# Antibody Recognition of a Bacterial DUF86 Domain-Containing Protein

The target is a DUF86 domain-containing protein from Bacteria: MPELDVKRLKRYCLTIQENIEDICYLLSEYSDQELLGKRYLLKSLKYSLVEVAEAMANTLQHMLAKLKGEAAESYLEVAEKARRAELMDVELLGRLLFFFKFRNLLIHRYWEIDDKRLLKETRKGYRDFQVFVNKINELLEKR

The starting binder is an antibody Fv with heavy chain H: and light chain L:, each numbered sequentially: VH: EVQLVESGGGLVQPGGSLRLSCAASEFKLEHSSMSWVRQAPGKGLEWVSVILVLGSTYYADSVKGRFTISRDSSKNTLYLQMNSLRAEDTAVYYCARHGRSRNAFYWGQGTLVTVSS VL: DIQMTQPPSPLFASVGDRVTITCRASQSVFDYLAWYQQKPGKAPKLLIYKASNLASGVPSRFSGSGSETEFTLTISSLQPDDFATYYCQQYGHNNYTFGQGTKVEIK

Predicted starting complex, target first:
Amino acid sequence: MPELDVKRLKRYCLTIQENIEDICYLLSEYSDQELLGKRYLLKSLKYSLVEVAEAMANTLQHMLAKLKGEAAESYLEVAEKARRAELMDVELLGRLLFFFKFRNLLIHRYWEIDDKRLLKETRKGYRDFQVFVNKINELLEKR
Amino acid sequence: EVQLVESGGGLVQPGGSLRLSCAASEFKLEHSSMSWVRQAPGKGLEWVSVILVLGSTYYADSVKGRFTISRDSSKNTLYLQMNSLRAEDTAVYYCARHGRSRNAFYWGQGTLVTVSS
Amino acid sequence: DIQMTQPPSPLFASVGDRVTITCRASQSVFDYLAWYQQKPGKAPKLLIYKASNLASGVPSRFSGSGSETEFTLTISSLQPDDFATYYCQQYGHNNYTFGQGTKVEIK
């Protein structure tokens, strides 16, 4: 069986976990009104979301390469291939595809992001980041 | 300043059960990862259990299957349910809040559990 | 569980000495390593987090270095207040294990 790089995957999981805690702090310590009124808090939230998306994409790309012999050239392609290959729960991967589309909007300067939508989608979806980490940790414990 | 107050320690016989509590003030406990750490008399620190900010739990091998970490957000309280207690579980039990970005721990004052016949 | 190994206690030193305490992990913990100081009857106090970052309010004579499996706490010039027990702790995995502790005692 092709060998997953356990150390690398654990590093990605730690990155995701750190950002989960930062996201939880921001969403719990500030109201939406406070967050919308303070540019530096929104930048912190956006940065954490970008870091999570990058670590998840790197994780899935590594798994595609080692377990399926496939490559992907974009965040969306990584998520789509991971979903078709059923690398983990298909419904989770479907929601992560939506998250990767959302991350692309955060990066593009030519797209306006409604900050209210940012907060709404983050509050709705950030628990999936923990589900993702838990699933990877389970796979690594089986070795 | 973060305040963590442990309680529920005491003397218990081997095979018995005890539930420890940790009351948090000045922050909402459910918004941080939380751990229990113990220290036997004259010995070093031993991590016991964690509940992550989103609810996932992990245990040291020495307590797995016997101890259960939980929390109650309405009471802002962390719990450790300890079953099938053994003499080697005798220790001061500290409640600890994980710092943001998985930085190190902020500690309570501890509560003593003595397991002896 | 990941094992964390420190030098055996006690470590004898004099005021003014440069003191180093090593910590070895049984597998990589990256840079997710903390150092604590503990005095009798007190809860541990954070000194260093993320292997090398000085915690707020900690004197600059304390420093940390290392990564992966080998870490070092350094006290550049030992002061009377520094006679205590020092613990390393890894938090790079879901079990947050401690070293067994190293007590620094007056020579």

The structures and the direction of every binding change below were predicted by computation, and no measurement has confirmed them.

## 1. H:R100W with L:H93E

Let's talk about H:R100W and L:H93E, made together. The pair was not predicted to change binding to the target, so the parent sequence stayed as it was.

H:R100 sits in CDR-H3 and packed against target Y25; H:W100 did the same. L:H93, in CDR-L3, had packed on target K10 and hydrogen-bonded to it, and L:E93 formed a salt bridge with that lysine instead. A likely reason for the level result is that each new side chain suited its old neighbour: an aromatic ring against a tyrosine, and a negative charge beside a positive one. Because the two came together, neither can be judged alone.

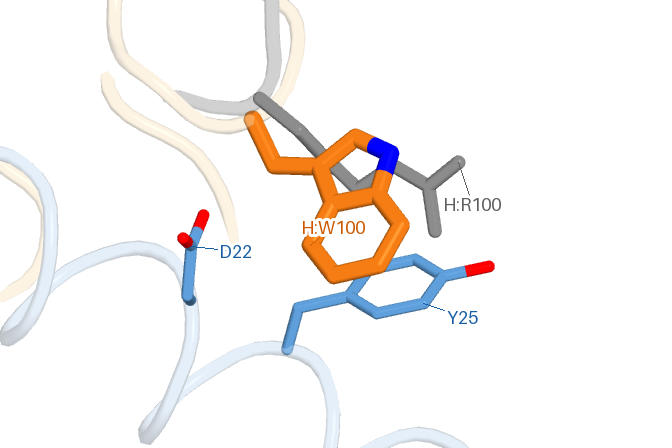
Close-up of H:R100W with target residues D22 and Y25 in blue, the old side chain in gray and the new one in orange. Dashes in these pictures mark polar contacts in a single prediction; the description keeps to bonds found in a majority of the models.

## 2. H:L54F

Carrying H:L54F, the complex with the target was predicted to be less stable than the parent sequence's. The substitution was not kept.

H:L54 lies in CDR-H2, where it packed on target I20, C24, Y126, R127 and Q130. H:F54 still touched Y126, R127 and Q130 but lost I20 and C24. On the light chain, L:S28 also lost its contact with target K7. Both leucine and phenylalanine are hydrophobic, so greasiness alone does not separate them. The bulkier ring probably fitted this spot less well.

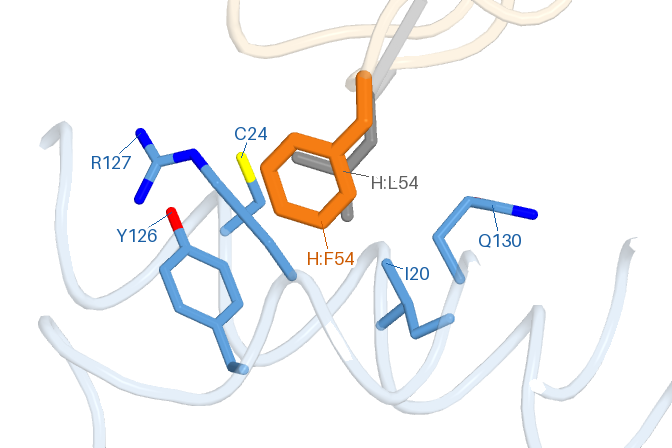
Close-up of H:L54F with target residues I20, C24, Y126, R127 and Q130.

## 3. H:S101D with H:R102Q

Binding was evaluated for H:S101D and H:R102Q together, and the prediction was that they neither helped nor hurt. The parent sequence again went forward unchanged.

Both positions are in CDR-H3. H:S101 had hydrogen-bonded to target D22. H:R102 had packed on target L14, Q17 and E18, with a backbone hydrogen bond to E21. In the variant, neither H:D101 nor H:Q102 held a steady contact with the target. An aspartate facing D22 would place two negative charges near each other, which may be why that contact went. The contacts do not explain why losing so many left the predicted binding level.

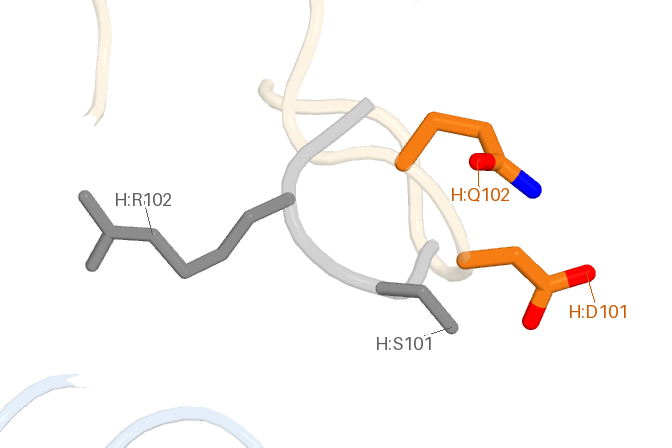
Close-up of H:R102Q and H:S101D, with the old binder laid onto the new pose and no target residue close enough to be drawn.

## 4. H:G99F

Introduced into the binder, H:G99F gave a predicted affinity that was improved. This variant became the parent sequence for what follows.

H:G99, also in CDR-H3, had no side chain to offer and only skimmed target E21. H:F99 packed on target Y25. Its neighbours rearranged: H:R100 left Y25, packed on L14 and E18 instead, and gained a backbone hydrogen bond to E21, while H:R102 lost its packing on Q17 and E18. The gain plausibly came from putting an aromatic surface against a tyrosine where there had been none, though the shift in H:R100 may have contributed.

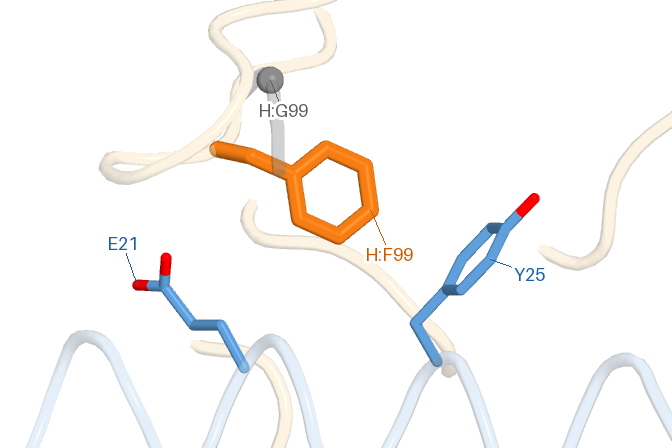
Close-up of H:G99F with target residues E21 and Y25.

## 5. L:F30V

If the binder underwent L:F30V, its complex with the target was predicted to form far less readily. The parent sequence kept its phenylalanine.

L:F30 is in CDR-L1 and packed on target K7, K10, R11 and L14. L:V30 reached only R11 and L14. Contacts on the heavy chain went too: the hydrogen bond from H:S33 to E21, and the packing of H:R100 on L14. Valine is hydrophobic but much smaller and not aromatic, so it probably could not cover the same stretch of target surface.

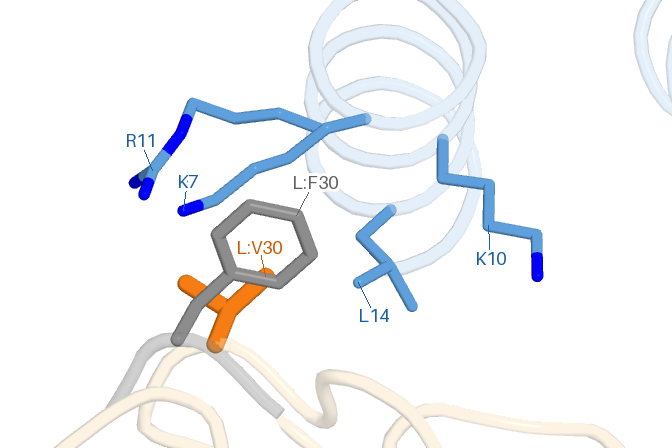
Close-up of L:F30V with target residues K7, K10, R11 and L14.

## 6. H:H31Y

Let's talk about H:H31Y. It was not predicted to change binding to the target, and the parent sequence was retained.

H:H31 sits in CDR-H1, where it packed on target S28 and hydrogen-bonded to it. H:Y31 kept the packing and lost the hydrogen bond. Elsewhere, H:S101 gained hydrogen bonds to E21 through both its backbone and its side chain. Against that, H:S33 lost its hydrogen bond to E21, H:F99 its packing on Y25, and H:R100 its packing on E18. The simplest inference is that these polar gains and losses roughly cancelled.

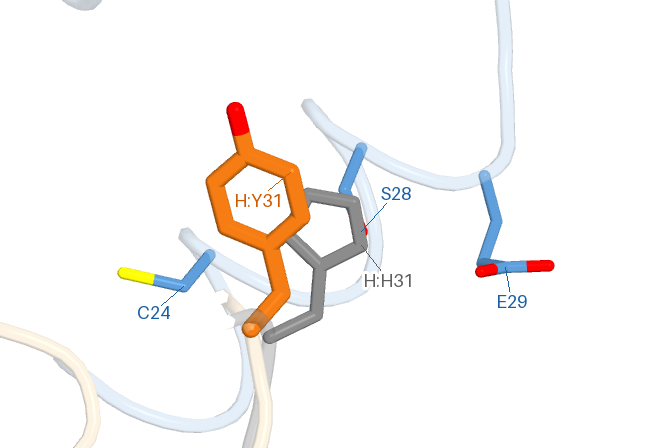
Close-up of H:H31Y with target residues C24, S28 and E29.

## 7. L:F30D

Carrying L:F30D, the complex with the target was predicted to be far less stable than the parent sequence's. The variant was dropped.

This is the CDR-L1 position from section 5, now given a charge. L:D30 formed a salt bridge with target R11, but all of the phenylalanine's packing on K7, K10, R11 and L14 was gone. With basic residues so close, a negative charge looks sensible on paper. Yet valine and aspartate both fared badly here, and what they share is the loss of a large aromatic ring. One ion pair probably did not make up for that.

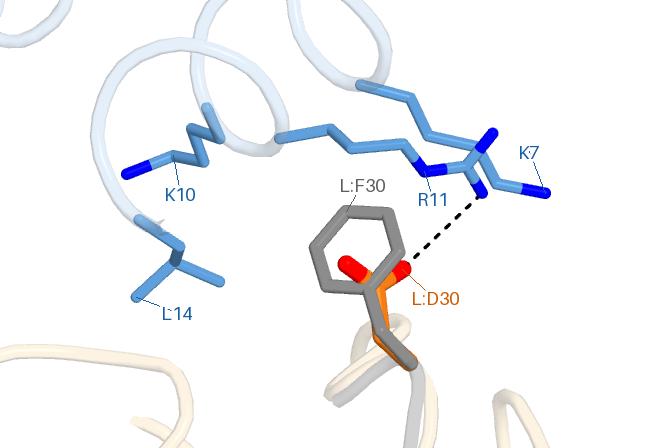
Close-up of L:F30D with target residues K7, K10, R11 and L14.

## 8. L:G92A

Binding was evaluated for L:G92A, which was predicted neither to help nor to hurt. The glycine stayed in the parent sequence.

L:G92, in CDR-L3, sat at the margin of the interface, just grazing target L14. L:A92 was equally marginal, coming near K10 and L14 without settling on either. Two heavy-chain contacts disappeared, H:F99 on Y25 and H:R100 on E18. A single added methyl group was probably too small to build a real contact here.

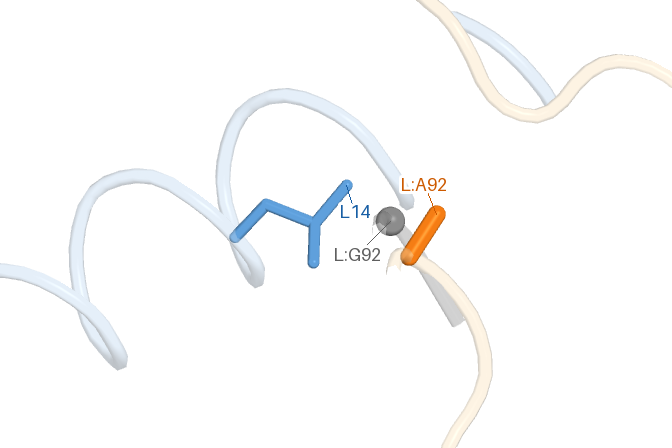
Close-up of L:G92A with target residue L14.

## 9. H:R102M

Introduced into the binder, H:R102M gave a predicted affinity that was conserved. The parent sequence did not change.

Since H:G99F had been adopted, H:R102 in CDR-H3 no longer held a steady contact with the target, and H:M102 held none either. The one loss was the hydrogen bond from H:S33 to E21. Exchanging a charged side chain for a hydrophobic one probably mattered little because neither was engaged with the target.

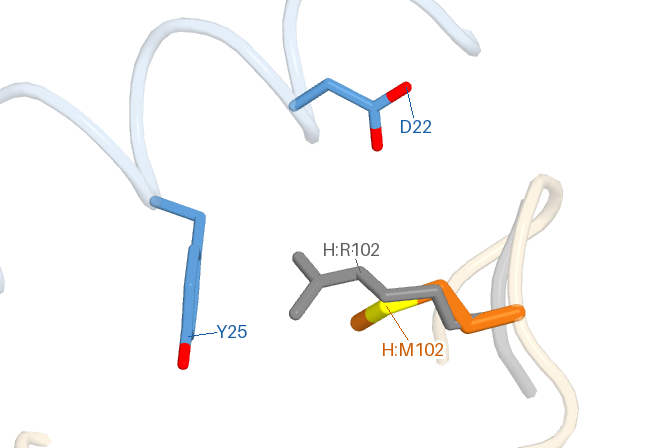
Close-up of H:R102M with target residues D22 and Y25.

## 10. H:L54F with L:Y91H

If the binder underwent H:L54F and L:Y91H together, its complex with the target was predicted to form far less readily. Neither substitution was carried forward.

In the parent sequence, H:L54 in CDR-H2 packed on target I20, C24, Y126, R127 and Q130, while L:Y91 in CDR-L3 only brushed L14. Neither new side chain could be placed with confidence, so there are no new contacts to interpret. H:L54F had already been predicted to weaken binding by itself, again suggesting that phenylalanine is too bulky here. How much L:Y91H added was not isolated.

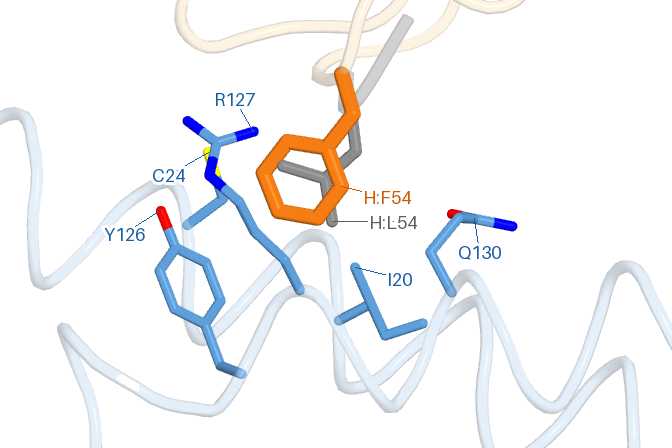
Close-up of H:L54F with target residues I20, C24, Y126, R127 and Q130.

## 11. H:L52D with H:L54A

Let's talk about H:L52D and H:L54A, introduced together. The pair was predicted to help binding to the target, and this variant became the new parent sequence.

Both lie in CDR-H2. H:L52 had barely met target Q17; H:D52 packed on Q130 and hydrogen-bonded to N134. H:A54 kept only the Q130 contact from leucine's larger set. In CDR-H1, H:K28 packed on S28 and paired with it backbone to backbone, and H:E30 formed a salt bridge with R127. The costs were the H:S33 hydrogen bond to E21, H:V53 packing on E21 and H:R100 packing on E18. Polar and charged contacts may have repaid the lost hydrophobic packing, but the two substitutions cannot be credited separately.

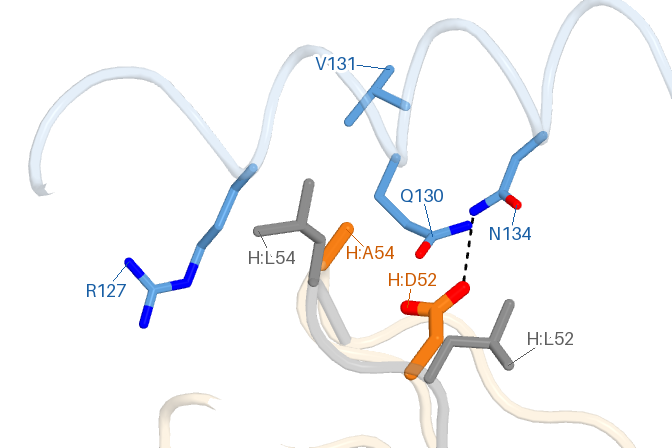
Close-up of H:L54A and H:L52D, with the old binder laid onto the new pose and target residues R127, Q130, V131 and N134.

## 12. H:R100L

Carrying H:R100L, the complex with the target was predicted to be as stable as the parent sequence's. The arginine was left in place.

H:R100, in CDR-H3, now packed on target L14, Q17 and E21, with a backbone hydrogen bond to E21. H:L100 packed on Q17, E18 and E21 and kept that bond. In CDR-H1, the H:K28 backbone pairing with S28 and the H:E30 salt bridge with R127 were lost. The even result may reflect a backbone contact that does not need arginine's side chain.

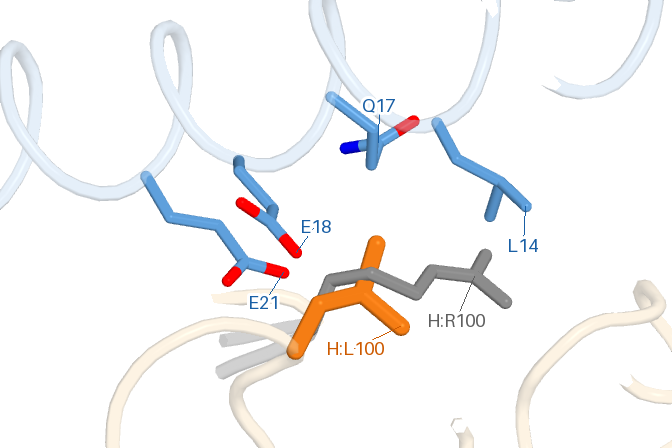
Close-up of H:R100L with target residues L14, Q17, E18 and E21.

## 13. H:R97H

Binding was evaluated for H:R97H, which was predicted neither to help nor to hurt. The parent sequence remained in place.

H:R97, in CDR-H3, made a salt bridge with target E29 and a hydrogen bond to S28. H:H97 held no steady contact. H:K28 lost both its packing on S28 and its backbone pairing there, and H:H31 lost its packing on Y126. These losses would suggest weaker binding, so the contacts do not account for the level prediction.

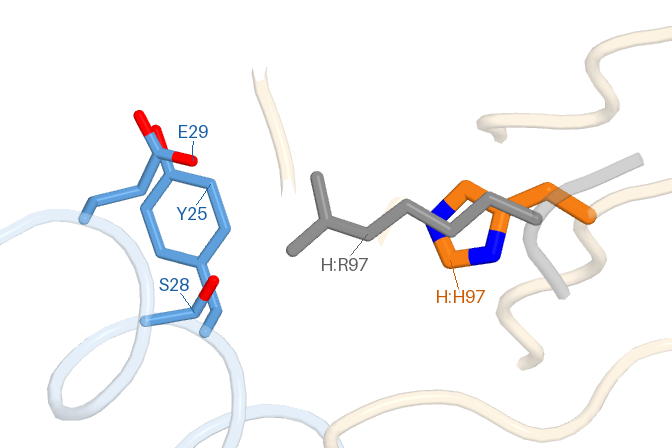
Close-up of H:R97H with target residues Y25, S28 and E29.

## 14. H:H31Y

Introduced into the binder, H:H31Y gave a predicted affinity that was improved. The substitution was adopted.

The same change had made no predicted difference in section 6, but its surroundings had altered. With H:D52 and H:A54 present, H:H31 packed on target C24, L27, S28 and Y126 and hydrogen-bonded to R123 and Y126. H:Y31 kept all that packing and the bond to R123, losing only the one to Y126. H:K28 exchanged its backbone pairing with S28 for a hydrogen bond from its backbone to the serine's side chain. Two other bonds were lost, H:V53 backbone to R127 and H:R97 to S28. Tyrosine's larger aromatic side chain probably made better use of this mostly hydrophobic setting.

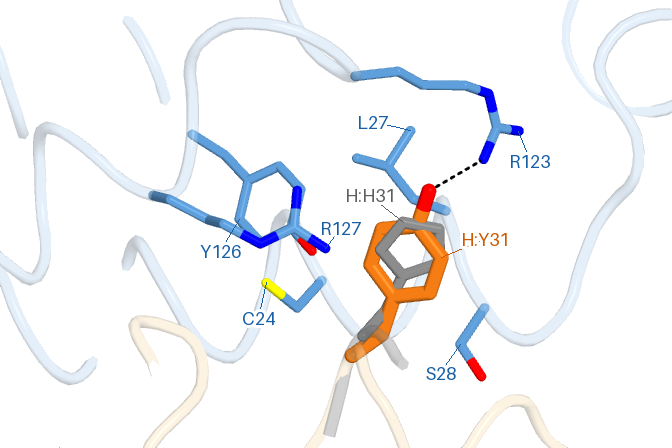
Close-up of H:H31Y with target residues C24, L27, S28, R123, Y126 and R127.

## The best design

The best design overall was this last variant, carrying H:G99F, H:L52D, H:L54A and H:H31Y. It was predicted to bind far better than the starting binder: VH: EVQLVESGGGLVQPGGSLRLSCAASEFKLEYSSMSWVRQAPGKGLEWVSVIDVAGSTYYADSVKGRFTISRDSSKNTLYLQMNSLRAEDTAVYYCARHFRSRNAFYWGQGTLVTVSS VL: DIQMTQPPSPLFASVGDRVTITCRASQSVFDYLAWYQQKPGKAPKLLIYKASNLASGVPSRFSGSGSETEFTLTISSLQPDDFATYYCQQYGHNNYTFGQGTKVEIK

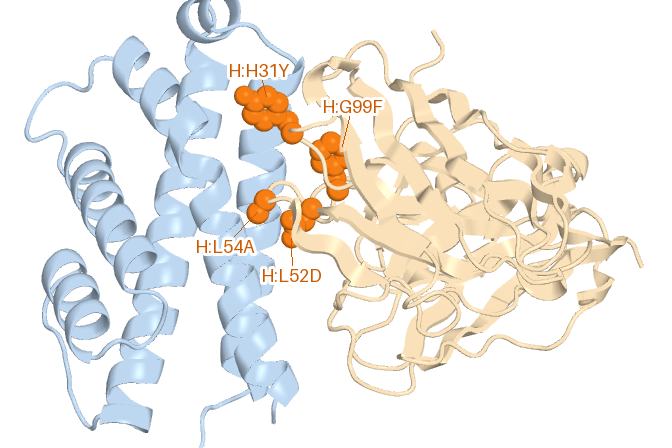
The whole final complex, with the target in pale blue, the binder in pale orange, and the side chains that differ from the start as orange spheres.

## What this target wants from a binder

The predictions favored a large aromatic side chain at L:30, against target K7, K10 and L14. Neither a smaller hydrophobic residue nor a negative charge replaced it. They also favored phenylalanine at H:99, facing Y25, although that contact sometimes vanished without a predicted penalty. Tyrosine at H:31 paid off only after CDR-H2 had changed, so a substitution that does nothing in one parent sequence can merit another try in a later one.

In CDR-H2, aspartate at H:52 with alanine at H:54 was favored as a pair, near Q130 and N134. Phenylalanine at H:54 is best avoided.

Charge matching recurred in the final model: H:E30 with R127, H:R97 with E29, L:K50 with E18, and L:E68 with K7. It guides placement but guarantees nothing, since losing the H:R97 salt bridge brought no predicted cost. H:K28 also sat close to the like-charged R123, a possible weak point that was never tested.

H:100, H:102 and L:92 tolerated the changes tried, which leaves them freer for other design needs.